# Reading the interface between a minibinder and a SprT-like protein

The surface this minibinder covers is largely helical, rich in aromatic and aliphatic side chains, and bordered by loops and a short stretch of strand. It belongs to a SprT-like family protein from Eubacteriales.

The target sequence: MKVKILGVKYKIVIATANEKPKLKKCDGYMDHSVREIVVGKFEPSKNSMEDLKSYTKKVMRHEIIHAFLYESGLWNNSGNVEAWGQSEEMTDWIAIQSPKFFKAFSEAGCL

The starting binder, 87 residues long: SSKAAAKYSKKQLKALAKILKKKEKEFEPYLKERYKKKGKKATKKEIKAAKKNLRKMMLLFLVAALNPDLDGEETMANVEDLMKATS

Each mutant is compared with the incumbent, the best design so far. All structures and binding effects here are model predictions, not experimental findings.

## Methionine in place of Leu60

What does a more flexible side chain do in the binder's second helix? Predicted affinity is about the same, and leucine stays. Leucine lies against the target's Leu6, Phe68 and Ser72, while methionine keeps Phe68 and swaps the others for Leu74, apparently an even trade.

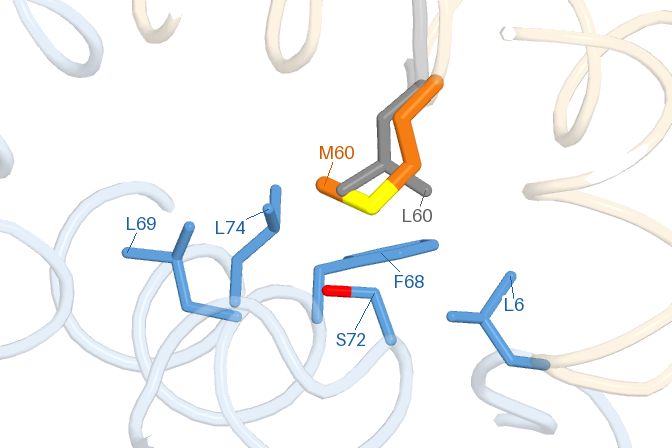
Methionine in place of Leu60 near target Leu6, Phe68, Leu69, Ser72 and Leu74, with the old side chain gray, the new one orange and target residues blue. Only one of the repeated predictions is pictured each time, with dashes for its possible hydrogen bonds; the discussion ignores those that don't recur across predictions.

## Aspartate in place of Glu26

Does shortening an acid in the first helix matter? The modelled interface is no better or worse, so the incumbent stands. Glutamate only brushes the target's Trp93 and Gln97, and aspartate brushes just Trp93, so little seems at stake.

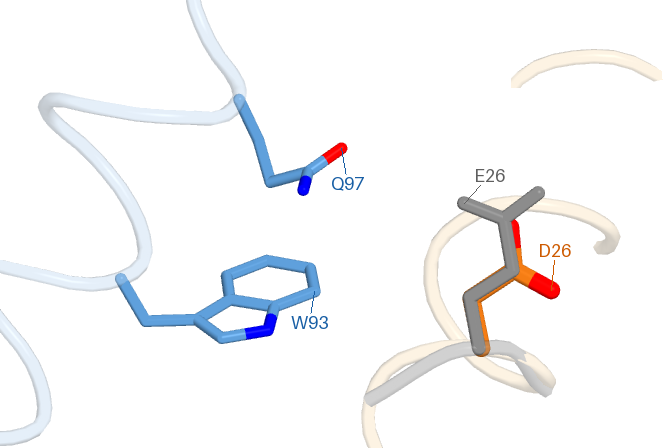
Aspartate in place of Glu26, with target Trp93 and Gln97.

## Arginine in place of Lys45

And exchanging one positive residue for another in the second helix? Predicted binding holds level, and the mutation is dropped. Lysine grazes the target's Asn80, and arginine finds no lasting partner. A salt bridge appears between binder Lys40 and target Glu82, without evident benefit.

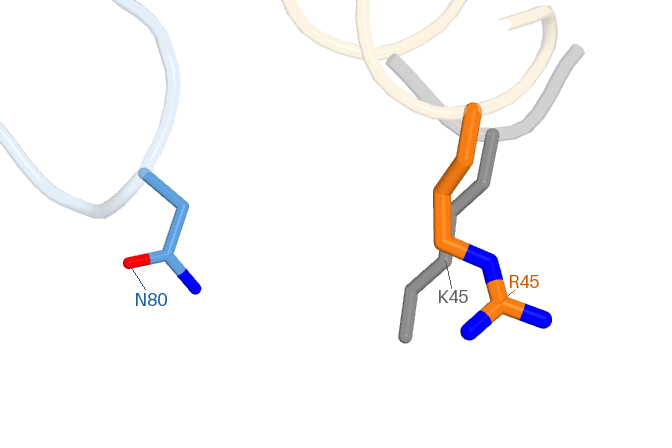
Arginine in place of Lys45, with target Asn80.

## Serine in place of Thr75

What happens when the third helix loses a methyl group? There is no clear predicted change, and threonine is kept. Threonine rests on the target's Leu6, which serine hardly reaches. Elsewhere, binder Asp69 pairs with target Lys4 while binder Glu46 nears the like-charged target Glu82, shifts that may offset each other.

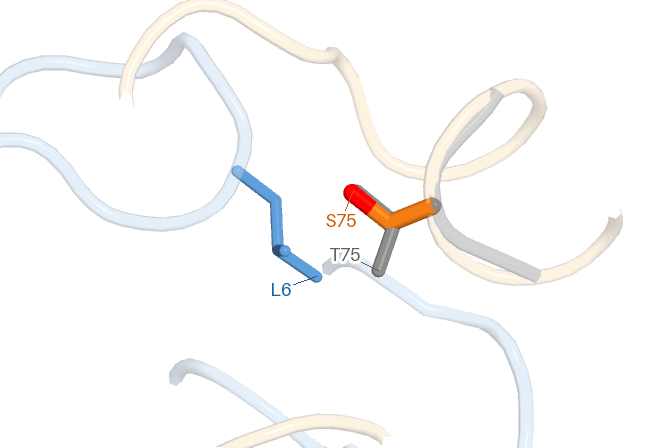
Serine in place of Thr75, with target Leu6.

## Threonine in place of Tyr8

How does a smaller side chain fare in the binder's opening loop? This mutant is expected to be a weaker binder and is set aside. Tyrosine leans on the target's Cys110 and hydrogen-bonds to its backbone. Threonine does neither, probably because it is too short.

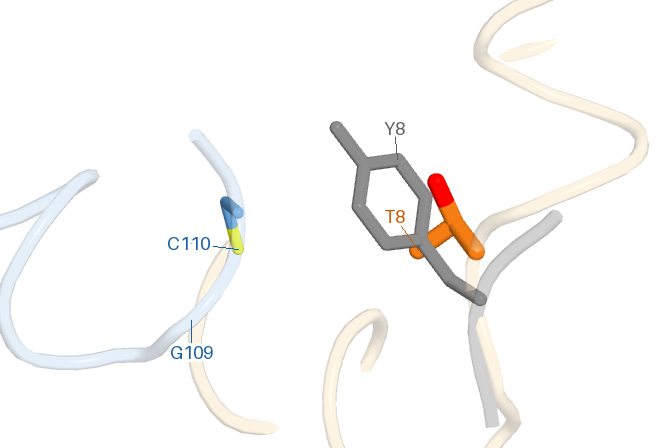
Threonine in place of Tyr8, with target Gly109 and Cys110.

## Arginine in place of Gln12

What comes of a long, charged residue early in the first helix? Predicted affinity barely moves, so glutamine remains. Both residues hydrogen-bond to the backbone of the target's Gly109, and arginine's added contact with that glycine seems to count for little.

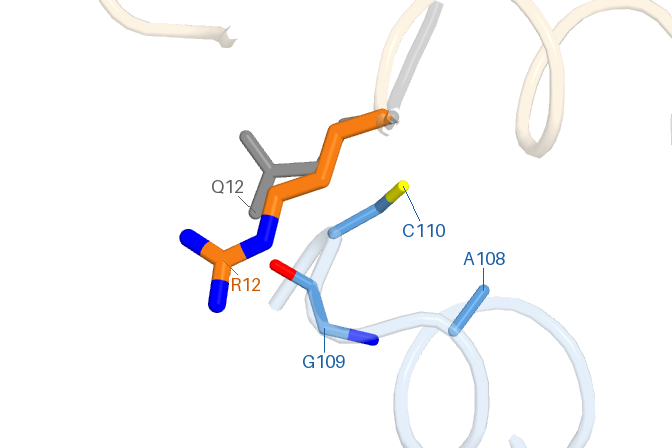
Arginine in place of Gln12, with target Ala108, Gly109 and Cys110.

## Methionine in place of Ala64

What does extra bulk do late in the second helix? The modelled interface deteriorates, and the incumbent is unchanged. Alanine sits against the target's Phe68, and methionine reaches Leu6 as well. Despite the added contact, its size may keep the helix from settling close.

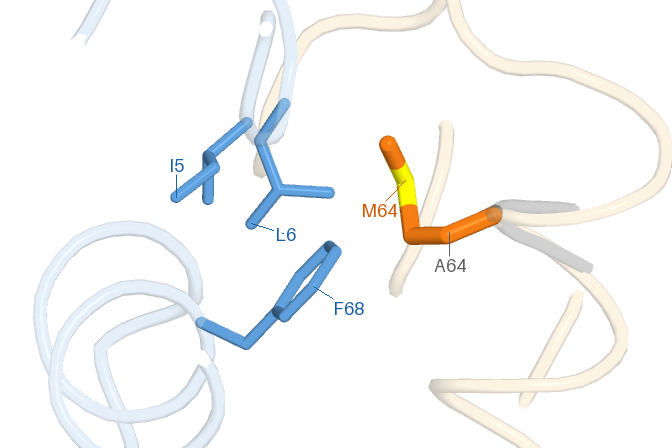
Methionine in place of Ala64, with target Ile5, Leu6 and Phe68.

## Glutamate in place of Leu66

How does a charge at the end of that helix fare? It brings neither a predicted gain nor a loss, and is not adopted. Glutamate touches the target's Leu111 as leucine does, though binder Ala65 parts from target Phe102. Perhaps this spot is exposed enough to leave the acid in water.

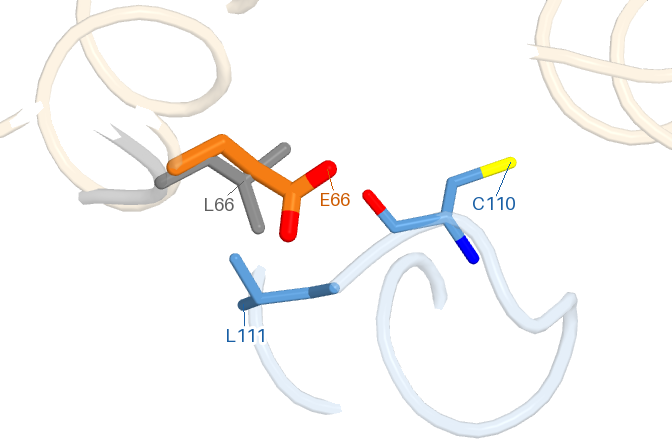
Glutamate in place of Leu66, with target Cys110 and Leu111.

## Leucine in place of Phe61

What follows from trading a ring for a branched chain in the second helix? Predicted affinity is higher, and this mutant becomes the incumbent. Phenylalanine meets the target's Ile65, Phe68, Ile94 and Phe102, whereas leucine keeps only the phenylalanines. Lost contacts do not explain a gain, but leucine may fit this hydrophobic patch with less crowding.

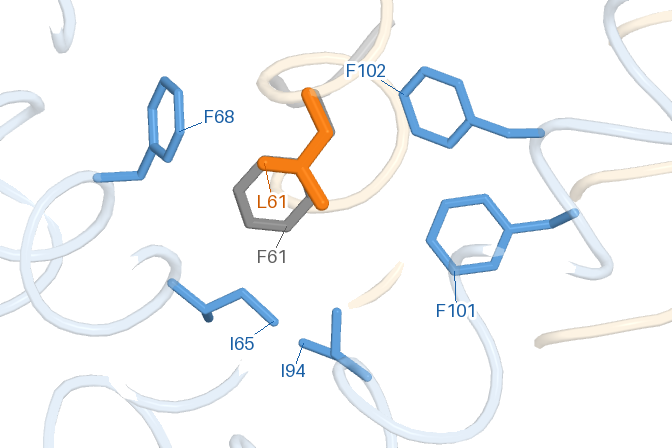
Leucine in place of Phe61, with target Ile65, Phe68, Ile94, Phe101 and Phe102.

## Glycine in place of Ala64

What if position 64 has no side chain? The result is a predicted gain, so glycine is carried forward alongside Leu61. Alanine's contact with the target's Phe68 fades to a light touch on Phe68 and Leu6. Meanwhile, binder Leu54, Leu60 and Leu61 pick up target Met90, Leu69 and Ile65, respectively. Glycine usually costs helix stability, but here it may let the helix sit closer, which also fits methionine's predicted loss.

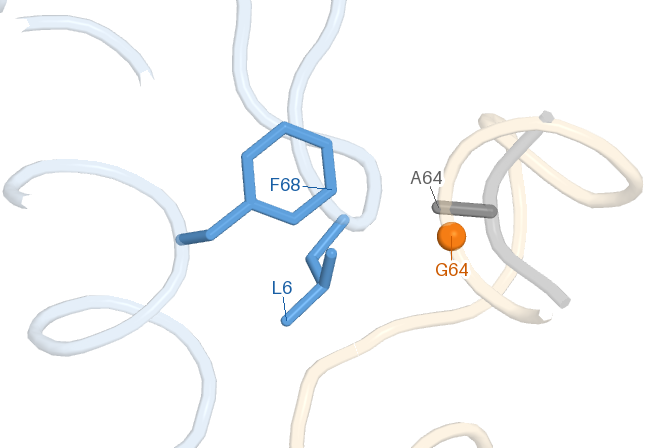
Glycine in place of Ala64, with target Leu6 and Phe68.

## Glycine in place of Asn53

Does the same substitution matter earlier in the helix? Predicted binding matches the incumbent's, and asparagine stays. It lies against the target's Trp84, which glycine scarcely touches, so that contact appears dispensable.

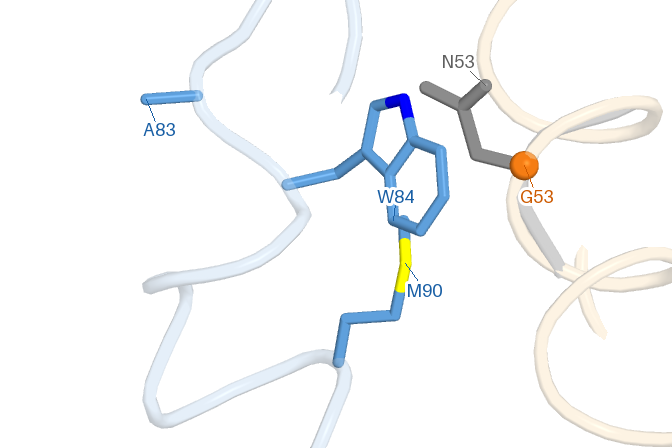
Glycine in place of Asn53, with target Ala83, Trp84 and Met90.

## Phenylalanine in place of Lys23

How does a ring compare with a lysine in the first helix? The modelled interface is about as good, and lysine is retained. Lysine runs along the target's Trp93 and Phe101 and hydrogen-bonds to Gln97. Phenylalanine touches all of these and Lys100, plausibly making up for the lost bond with nonpolar contact.

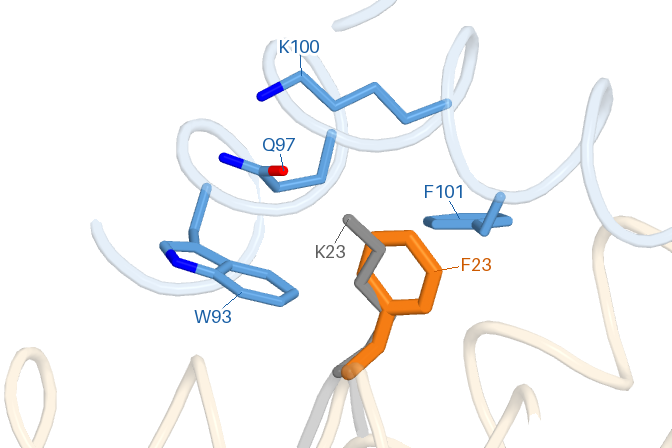
Phenylalanine in place of Lys23, with target Trp93, Gln97, Lys100 and Phe101.

## Histidine in place of Phe27

What about a smaller, polar ring one turn along? Predicted affinity is essentially unchanged, and the incumbent holds. Phenylalanine spans the target's Met90 and Trp93. Histidine keeps only Trp93, which may be enough.

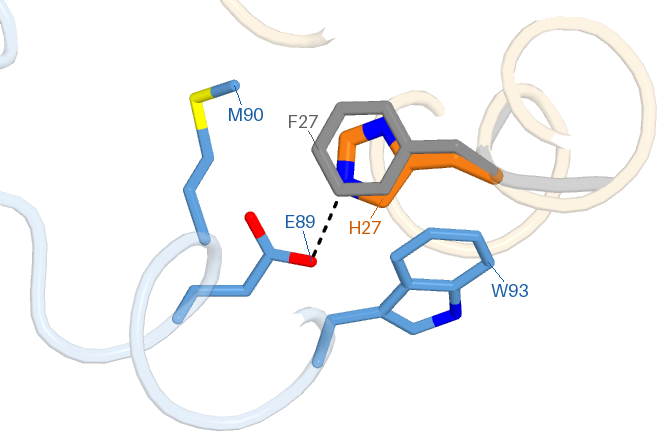
Histidine in place of Phe27, with target Glu89, Met90 and Trp93.

## Histidine in place of Asp69

What does removing an acid from the loop after the second helix do? Expected binding is much the same, so aspartate stays. Its salt bridge to the target's Lys4 gives way to glancing contact with Lys4 and Gly7. Water competes for surface charges, which could explain why the bridge is not missed.

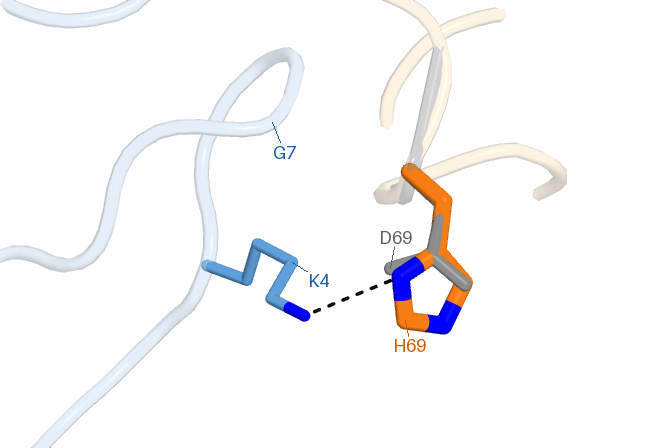
Histidine in place of Asp69, with target Lys4 and Gly7.

## Aspartate in place of Leu16

How does an acid fare at this first-helix position? The predicted loss is large, and leucine is kept. Leucine rests on the target's Phe105. Aspartate touches Phe105 and Cys110, likely burying a charge against nonpolar surface. Binder Tyr8 also loses both its contact and its hydrogen bond with Cys110, and new contacts from binder Gln12 and Leu62 do not compensate.

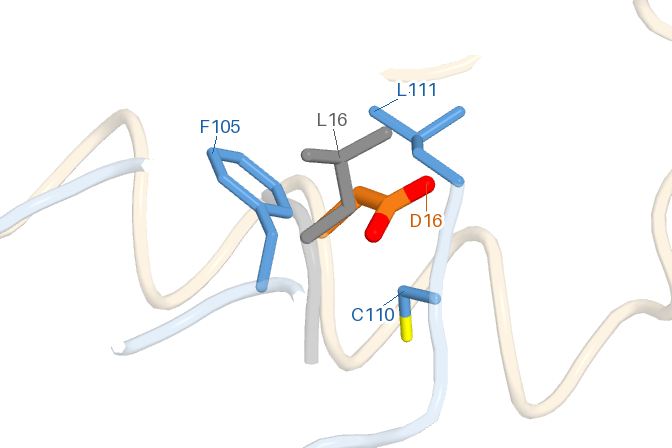
Aspartate in place of Leu16, with target Phe105, Cys110 and Leu111.

## Asparagine in place of Phe27

Does position 27 need a ring? The mutant is expected to bind about as well, and is not taken up. Like histidine, asparagine keeps the target's Trp93 and gives up Met90. Binder Tyr30 also loses its hydrogen bond to the backbone of target Glu89, at no apparent cost.

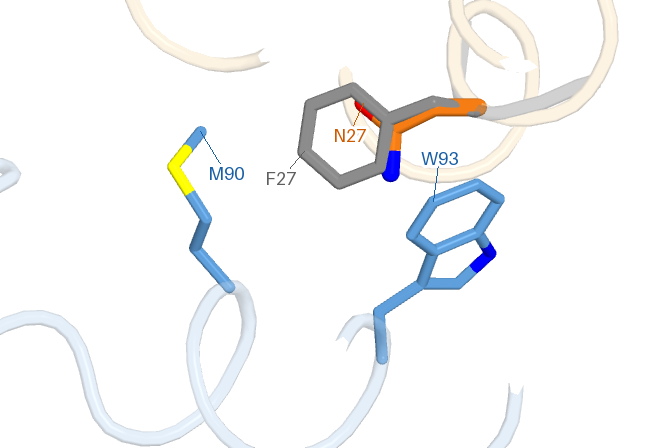
Asparagine in place of Phe27, with target Met90 and Trp93.

## Tyrosine in place of Phe27

And if the ring gains a hydroxyl? Predicted affinity stays level, and phenylalanine remains. Tyrosine covers the target's Met90 and Trp93 just as phenylalanine does. With histidine and asparagine also tolerated, the position looks permissive.

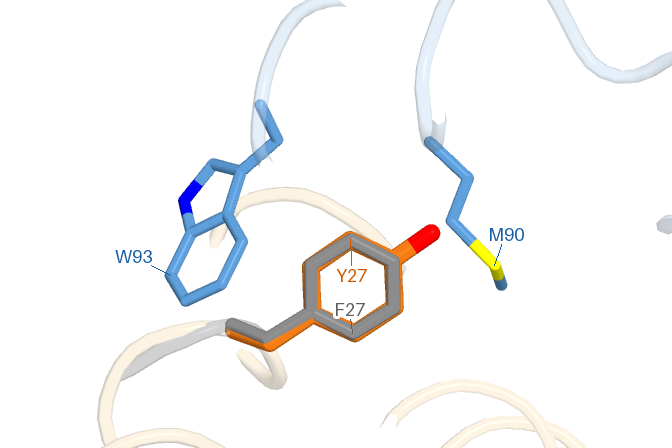
Tyrosine in place of Phe27, with target Met90 and Trp93.

## Asparagine in place of Tyr35

What does a small amide do late in the first helix? The modelled interface neither improves nor deteriorates, leaving the incumbent in place. Neither residue has a persistent contact with the target, which probably explains the indifference.

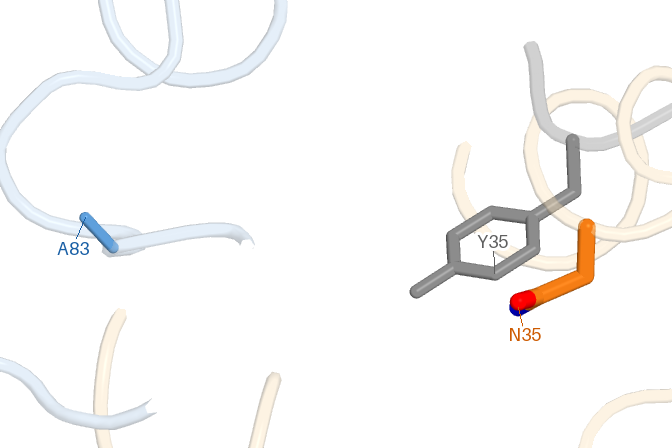
Asparagine in place of Tyr35, with target Ala83.

## Phenylalanine in place of Leu70

Does a larger side chain matter in the loop before the third helix? No real change is predicted, and leucine stays. Both residues hydrogen-bond backbone to backbone with the target's Gly7, a link that needs no particular side chain. Binder Leu54 slips off target Met90 without visible penalty.

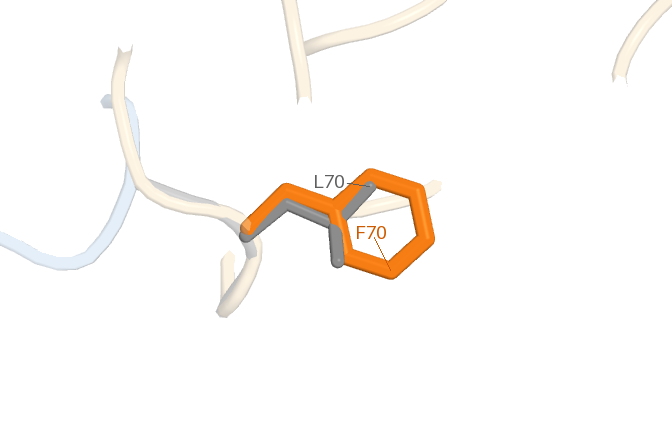
Phenylalanine in place of Leu70, with no target residue close enough to be drawn.

## The resulting design

The best design carries leucine in place of Phe61 and glycine in place of Ala64. Its interface is confidently modelled, and it is expected to be a stronger binder than the start.

Its sequence: SSKAAAKYSKKQLKALAKILKKKEKEFEPYLKERYKKKGKKATKKEIKAAKKNLRKMMLLLLVGALNPDLDGEETMANVEDLMKATS

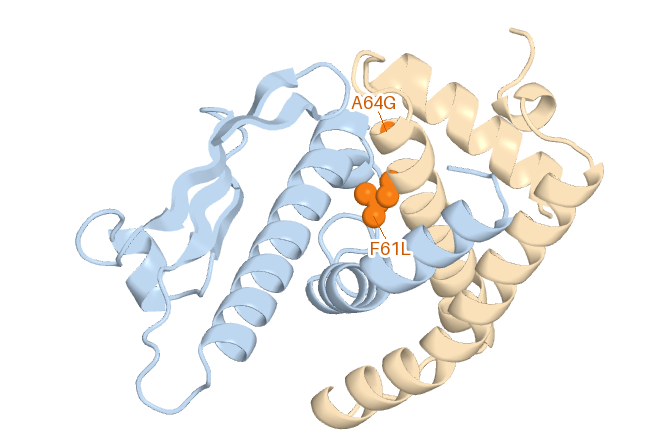
The whole final complex, with the target pale blue, the binder pale orange and the side chains that differ from the start as orange spheres.

## What this target wants

The predictions favor a nonpolar second helix with little bulk near the target's Phe68: leucine over phenylalanine at binder position 61, and glycine at 64, though glycine is tested only with Leu61 present. Binder Leu54, Met57, Met58 and Leu60 extend this hydrophobic face, but of these only Leu60 is varied, and it accepts methionine.

Near the target's C-terminus, the predictions favor a hydrophobic residue at binder position 16, against target Phe105, and tyrosine at 8, reaching the backbone of target Cys110. Binder positions 23, 27, 53, 66 and 69 tolerate quite different chemistry. The changes to avoid are an acid at 16, a short side chain at 8 and a bulky one at 64.